The target is a Hint domain-containing protein from Pseudomonas, and the sequence here may cover just one domain of it. The site combines strands and loops, with a mix of aromatic, aliphatic, polar and basic side chains.

Target sequence: MPGNILRKGTLLILSGPANHLHIVMNDPVYSHEHGYDGVLAVNISSIKPGVYYDPSCILTTNCHPFVRWESWVVYKEAAVFDASRLDLKVDAGEIVSHHPVSDDLYNRVRAGFEISRHLPRKIGRFIRQNHF

Starting design, a 70-residue minibinder: EDADFPDFLQSIFYELGARYGLEVDDEVIKIAESIVRELKKDKGKFSPELYRRAFDALSEVFEKRKALLR

Predicted starting complex, target first:
Amino acid sequence: MPGNILRKGTLLILSGPANHLHIVMNDPVYSHEHGYDGVLAVNISSIKPGVYYDPSCILTTNCHPFVRWESWVVYKEAAVFDASRLDLKVDAGEIVSHHPVSDDLYNRVRAGFEISRHLPRKIGRFIRQNHF
Amino acid sequence: EDADFPDFLQSIFYELGARYGLEVDDEVIKIAESIVRELKKDKGKFSPELYRRAFDALSEVFEKRKALLR
Repeated sequence: MPGNILRKGTLLILSGPANHLHIVMNDPVYSHEHGYDGVLAVNISSIKPGVYYDPSCILTTNCHPFVRWESWVVYKEAAVFDASRLDLKVDAGEIVSHHPVSDDLYNRVRAGFEISRHLPRKIGRFIRQNHF
Repeated sequence: EDADFPDFLQSIFYELGARYGLEVDDEVIKIAESIVRELKKDKGKFSPELYRRAFDALSEVFEKRKALLR
């Protein structure tokens, strides 16, 4: 069966008290640092009154069917996941996968990786090493 | 009012869209807020258990509304 974990893909992954939408930034690529085929994913969170948020990429309610509140991309929490493990969880129904983001939305999210002051160094290294 | 409330609802709408093709509008949002607030009164906190209960309740409401429109 073809894999569920691809560039521009979306995943609903539990983070804290609720599932959060994650956007997949690359097709799986072997990562020597991690020892598995890796995908970089970053979650979004709604903007909350009086709560700090990273302004590097702000998503409006009309940019994707499941962005219902003005949201920010949480670059601080971006992480490299084991694509095979995620794929197994999607197949098992533990993680929900749905419509990919548009090229426009992907490009805005990707650009924010260059703007955010909160991006972990290891994430920047992963992006540079894999040229996406 | 709760800081996690929008993210909680957004995740439910995502899953409803994926499984049942739900399209979200202002009325659906109001219905969902009402249901989640009622269920939260009983449990007090957002949790995976509350998520599943809210999802199931909303799924049932959605199915009934779809049937009435057809």

Every structure and binding outcome here comes from computation rather than experiment. Each round applies substitutions to the best design so far, called the template, and is judged against it. Substitutions are always on the binder.

### Round 1: Asp7Ala + Phe8Arg + Gln10Asn

The predicted effect of Asp7Ala + Phe8Arg + Gln10Asn on binding is a reduction. All three sit in binder helix 1. Asp7 hydrogen-bonds to target Ser45 and Ser46 and forms a salt bridge with target Lys48, Phe8 rests on target Ala18, and Gln10 bonds to the backbone of target Arg68 and Trp69. The variant cannot be placed reliably. Losing the carboxylate and shortening the amide are plausible causes, but cannot be separated.

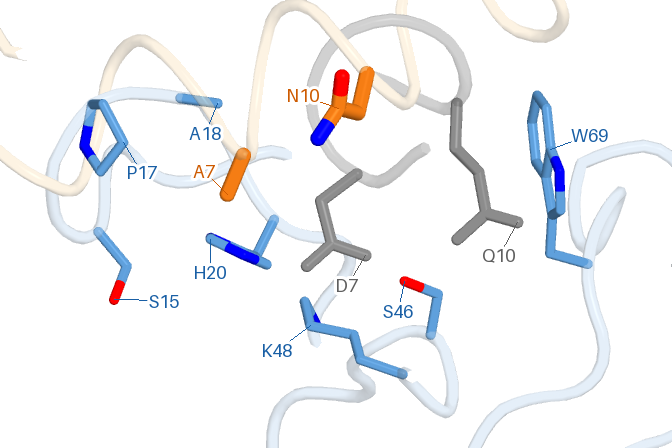
Asp7Ala and Gln10Asn laid onto the template's pose, with old side chains gray, new ones orange, and target residues, including Ser46, Lys48 and Trp69, blue. Each close-up shows one of several predicted models, with close polar atoms joined by dashes; the discussion ignores those that don't recur across predictions.

### Round 2: Ala3Leu + Glu15Lys

Ala3Leu + Glu15Lys is predicted to leave the binder holding less tightly. Ala3, in the opening loop, lies against target Lys48, and Glu15, in helix 1, against target Val96. No dependable pose emerges, so added bulk and charge reversal both remain suspects.

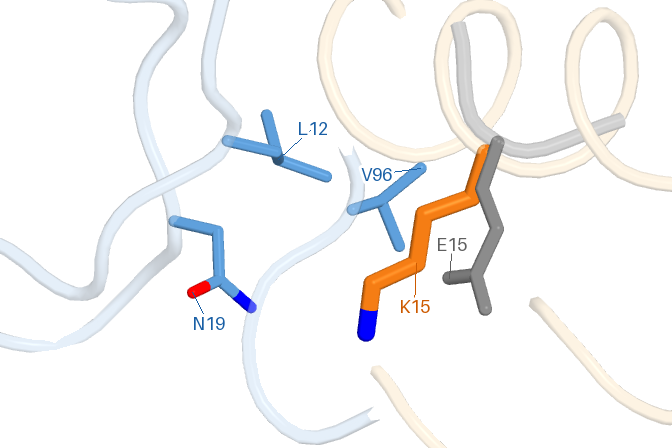
Glu15Lys with target Leu12, Asn19 and Val96.

### Round 3: Asp7Asn + Gln10Tyr + Tyr14Arg

Think of Asp7Asn + Gln10Tyr + Tyr14Arg as a predicted downgrade. Binder Tyr14, in helix 1, nestles among target Leu12, Leu21, Phe66 and Val96, a greasy patch that likely suits arginine poorly. The binder also loses the Asp7 charge and the Gln10 amide, and its placement becomes uncertain.

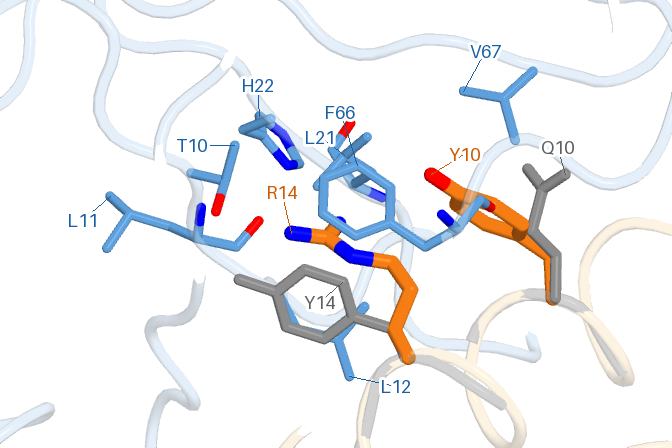
Tyr14Arg and Gln10Tyr laid onto the template's pose, with target Leu12, Leu21, Phe66 and Val67.

### Round 4: Pro6His

The computed effect of Pro6His is an improvement. Proline, early in helix 1, simply leans on target Trp69. Histidine keeps that contact and adds a hydrogen bond to it, which may explain the gain, although binder Val24 loses its backbone bond to target Arg68. His6 joins the template.

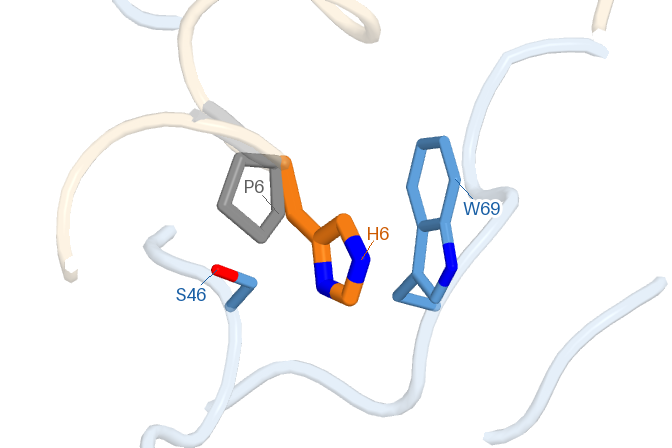
Pro6His with target Ser46 and Trp69.

### Round 5: Tyr14Val

Tyr14Val probably loosens binding, going by the prediction. Valine still reaches target Leu12 and Phe66, but gives up the rest of the patch and tyrosine's hydrogen bonds to target Thr10 and His98. Binder Gln10 also loses its bond to target Trp69. Hydrophobicity alone seems insufficient without reach.

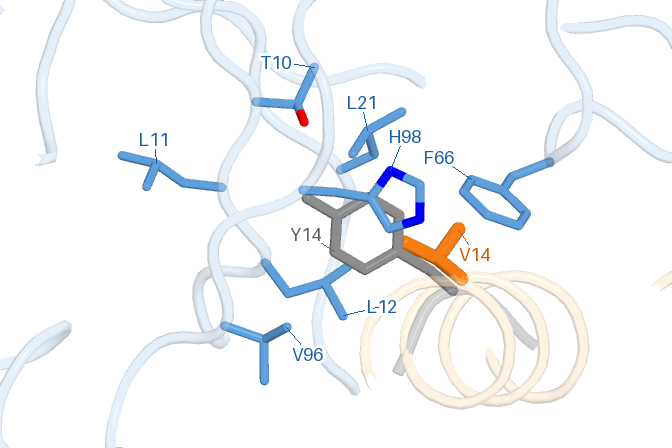
Tyr14Val with target Thr10, Leu12, Phe66 and His98.

### Round 6: Tyr14Pro + Pro48Leu

Count Tyr14Pro + Pro48Leu as a large predicted downgrade. Proline removes the ring and a backbone NH, so it may well distort helix 1. Binder Pro48, in helix 3, only grazes target Leu14 and Pro17 in the template. With no reliable new pose, its share is unknown.

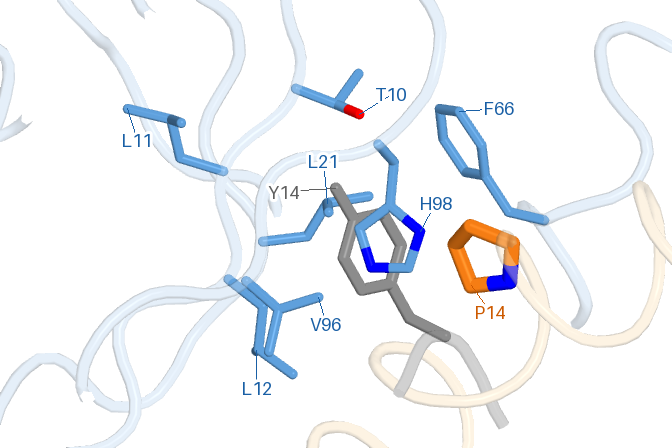
Tyr14Pro with target Leu12, Leu21, Phe66 and His98.

### Round 7: Asp7Glu + Ser11Leu

The modelled effect of Asp7Glu + Ser11Leu is a reduction in binding. Glutamate keeps the charge but may overshoot target Ser45 and Ser46, while leucine puts bulk where a small serine meets target Asn19. Either could explain why the variant finds no convincing pose.

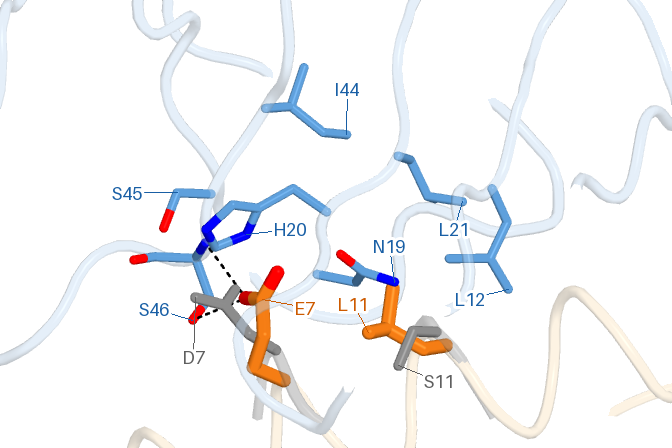
Asp7Glu and Ser11Leu with target Asn19, His20, Ser45 and Ser46.

### Round 8: Glu15Lys + Ala18Ser + Ile29Met

Glu15Lys + Ala18Ser + Ile29Met is expected to leave binding much weaker. Binder Ala18, in helix 1, touches target His98 and bonds to it through the backbone, while Ile29, in binder helix 2, just brushes target Arg68. The new contacts are uncertain. Glu15Lys has now featured in two losses, though never alone.

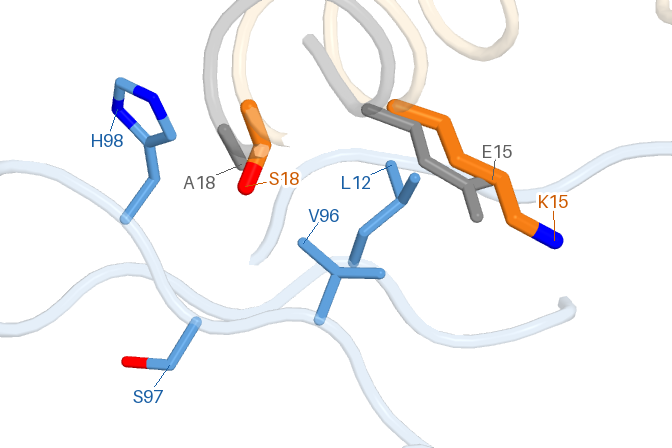
Ala18Ser and Glu15Lys with target Leu12, Val96 and His98.

### Round 9: Ala18Asn + Arg19Lys + Leu22Val

Think of Ala18Asn + Arg19Lys + Leu22Val as a large predicted upgrade. The local contacts don't explain it. Asn18 touches target His98 without the backbone bond, Lys19 drops arginine's bond to target Gly93, and loop position 22 has no lasting target contact either way.

Elsewhere, binder Phe8 picks up target Pro17 and Ala18, binder Ser11 meets target Phe66, and binder Tyr14 leaves target Thr10, suggesting that helix 1 settles differently. All three substitutions carry forward.

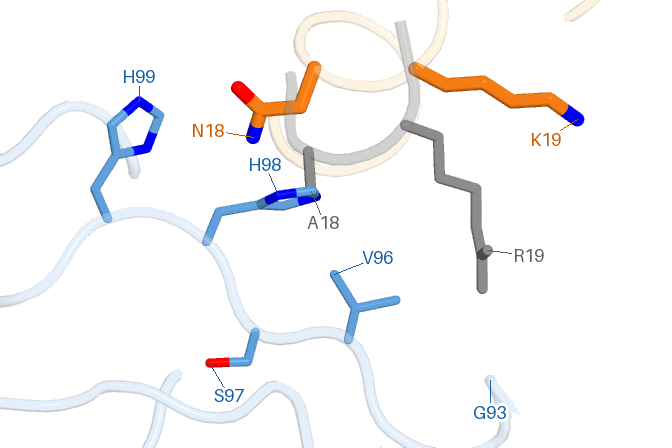
Ala18Asn and Arg19Lys with target Gly93, Val96 and His98.

### Round 10: Phe13Tyr

The predicted effect of Phe13Tyr is a large reduction in binding. Either ring at this helix 1 position lies against target Arg68 and Trp69, although binder Phe8 slips off target Pro17 and Ala18. The added hydroxyl finds no hydrogen bond on the target and may be costly to accommodate, but the contacts hardly explain a loss this large.

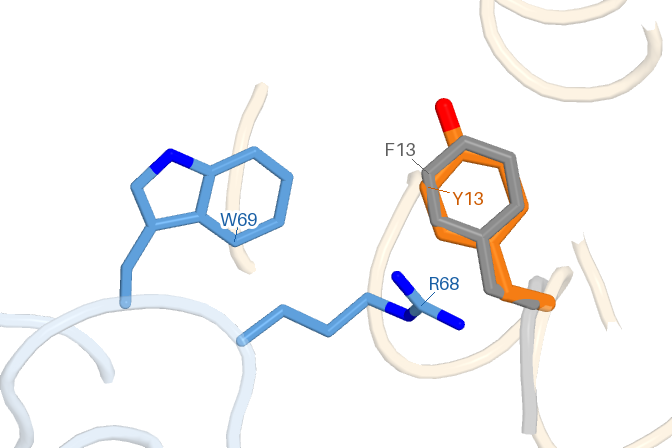
Phe13Tyr with target Arg68 and Trp69.

### Round 11: Asp7Phe + Leu9Val + Pro48Ala

Asp7Phe + Leu9Val + Pro48Ala is predicted to leave the binder holding far less tightly. Phenylalanine cannot reproduce aspartate's hydrogen bonds to target His20, Ser45 and Ser46. The other substitutions trim side chains touching target Trp69 and Pro17, respectively. There is no trustworthy pose to apportion the damage.

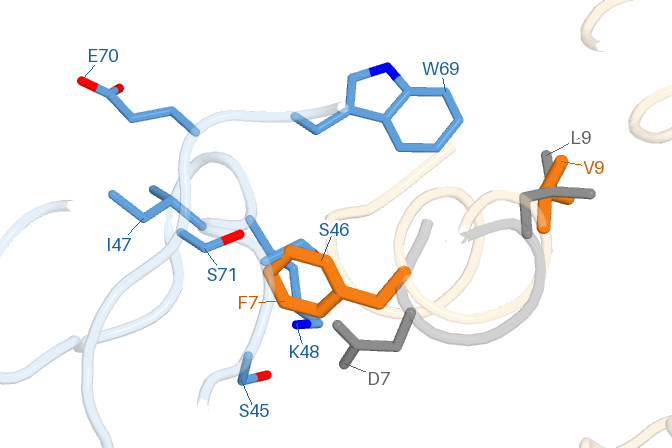
Asp7Phe and Leu9Val laid onto the template's pose, with target Ser45, Ser46, Lys48 and Trp69.

### Round 12: His6Leu

Treat His6Leu as a major computed downgrade. Both side chains touch target Trp69, but with leucine, binder Leu9 loses that tryptophan, and binder Phe8 and Pro48 lose target Pro17. His6 shows no hydrogen bond to the target in this template, so its flat, polar ring may matter for how the helix sits.

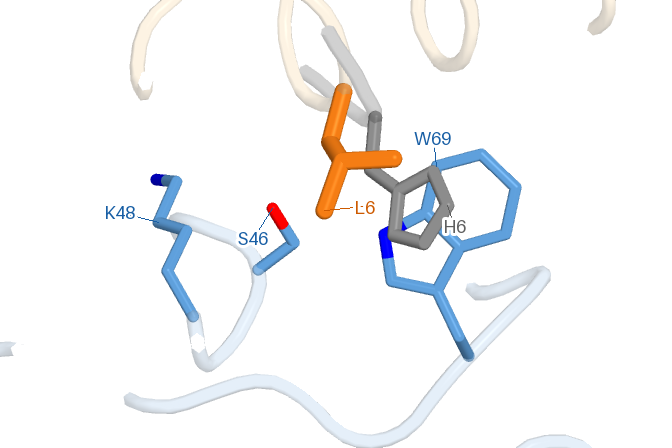
His6Leu with target Ser46, Lys48 and Trp69.

### Round 13: His6Glu + Tyr14Ser

The modelled effect of His6Glu + Tyr14Ser is a steep reduction in binding. Binder Tyr14 now lies among target Leu12, His64, Pro65, Phe66 and His98 and hydrogen-bonds to target His99. Serine is presumably too short to fill that space, and glutamate removes the ring beside target Trp69. The variant has no clear placement.

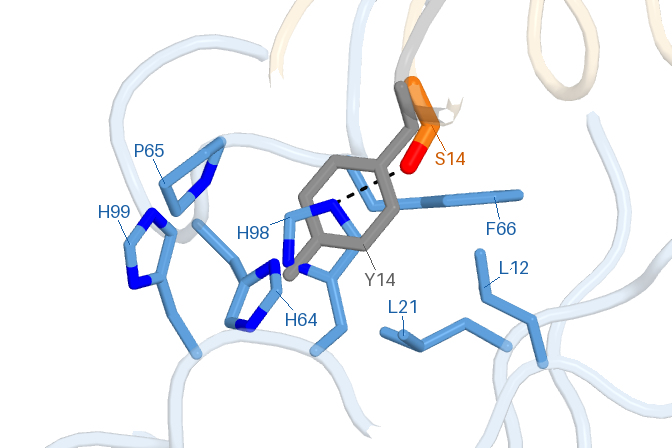
Tyr14Ser with target Leu12, His64, Phe66 and His99.

### Round 14: Val24Gly

Val24Gly is expected to leave binding far looser. Valine, in the loop after helix 1, presses against target Arg68, which glycine scarcely reaches. Binder Tyr14 also loses its bond to the backbone of target His99. Lost packing and a floppier loop are both reasonable explanations.

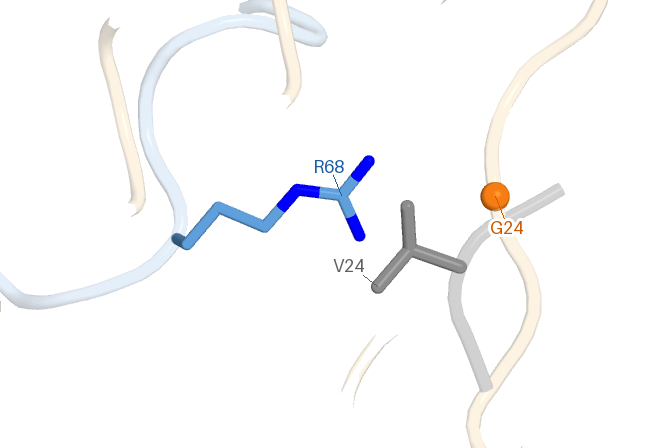
Val24Gly with target Arg68.

### Round 15: Asp7His + Ser47Val

Think of Asp7His + Ser47Val as a large predicted downgrade. Histidine replaces the compact carboxylate at target Ser45 and Ser46, whereas binder Ser47, in a loop, only skims target Pro17. That makes position 7 the likelier cause, though no firm pose supports the inference.

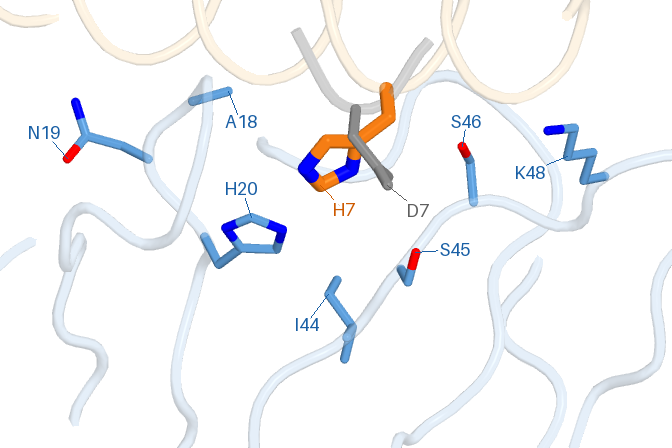
Asp7His with target His20, Ser45, Ser46 and Lys48.

### Round 16: Asn18Ile

The predicted effect of Asn18Ile on binding is about neutral. Isoleucine touches target His98 as asparagine does, so the amide appears dispensable. Binder Phe8 loses target Pro17 and Ala18 at no evident net cost. The template keeps Asn18.

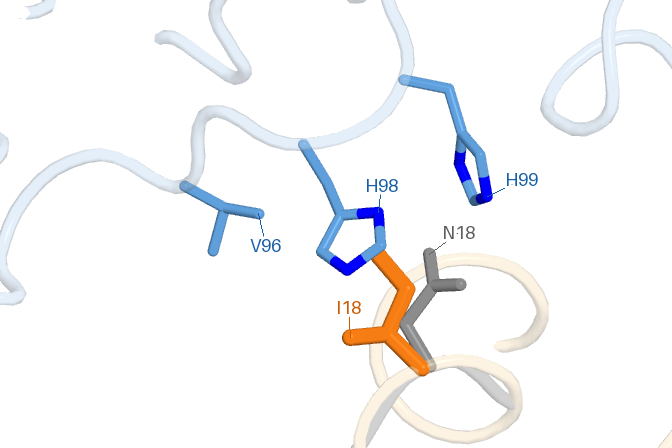
Asn18Ile with target Val96, His98 and His99.

### Round 17: Phe13Leu + Asn18Tyr

Phe13Leu + Asn18Tyr probably tightens binding, according to the prediction. Leu13 keeps target Trp69 but releases target Arg68, and binder Ile29 now reaches the tryptophan too. Tyr18 spans target His98 and His99. A broader ring on the histidines or a snugger fit around the tryptophan could be responsible, and both substitutions enter the template.

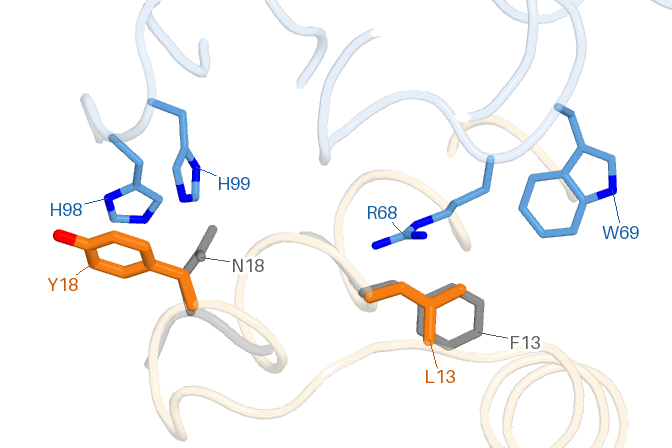
Asn18Tyr and Phe13Leu with target Arg68, Trp69, His98 and His99.

### Round 18: Leu13Phe + Ser34Glu + Tyr51Ser

Count Leu13Phe + Ser34Glu + Tyr51Ser as a large modelled downgrade. Phe13 regains target Arg68, but binder Tyr14 loses its hold on target His99. Positions 34 and 51, in binder helices 2 and 3, have no persistent target contact before or after. They may act through the fold, so the reversion cannot be blamed alone.

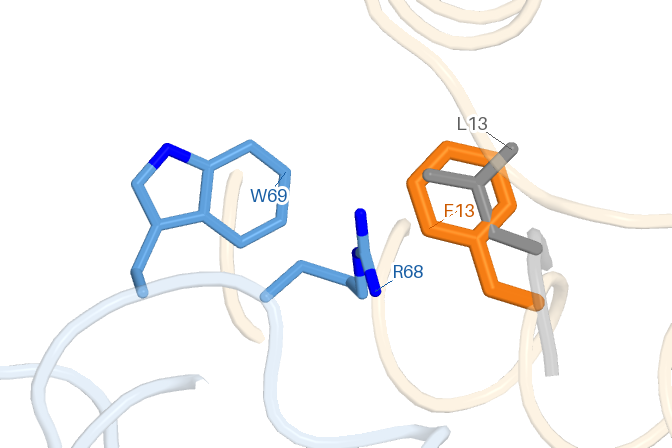
Leu13Phe with target Arg68 and Trp69.

### What the predictions favor

The best design comes from round 17 and is predicted to bind far better than the start. It carries Pro6His + Phe13Leu + Ala18Tyr + Arg19Lys + Leu22Val.

Final sequence: EDADFHDFLQSILYELGYKYGVEVDDEVIKIAESIVRELKKDKGKFSPELYRRAFDALSEVFEKRKALLR

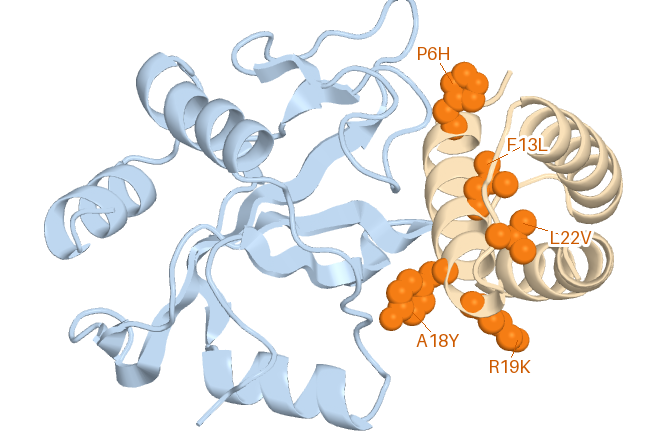
The final complex, with the target pale blue, the binder pale orange, and side chains that differ from the start as orange spheres.

The predictions favor an interface carried by binder helix 1. Aspartate at position 7 engages target Ser45, Ser46 and Lys48, and glutamine at 10 bonds to the backbone of target Arg68 and Trp69. Every variant replacing either fares worse, though always alongside other substitutions. Position 14 favors tyrosine, which reaches from target Leu12 and Phe66 to target His99.

Around target Trp69, the preferred binder residues are histidine at 6 and leucines at 9 and 13, with valine at 24 covering target Arg68. Position 18 tolerates varied side chains, and the best design uses tyrosine against target His98 and His99.

On the same computed evidence, avoid shrinking binder Tyr14 or putting leucine at 6, tyrosine at 13 or glycine at 24, and be wary of lysine at 15 or any replacement for Asp7.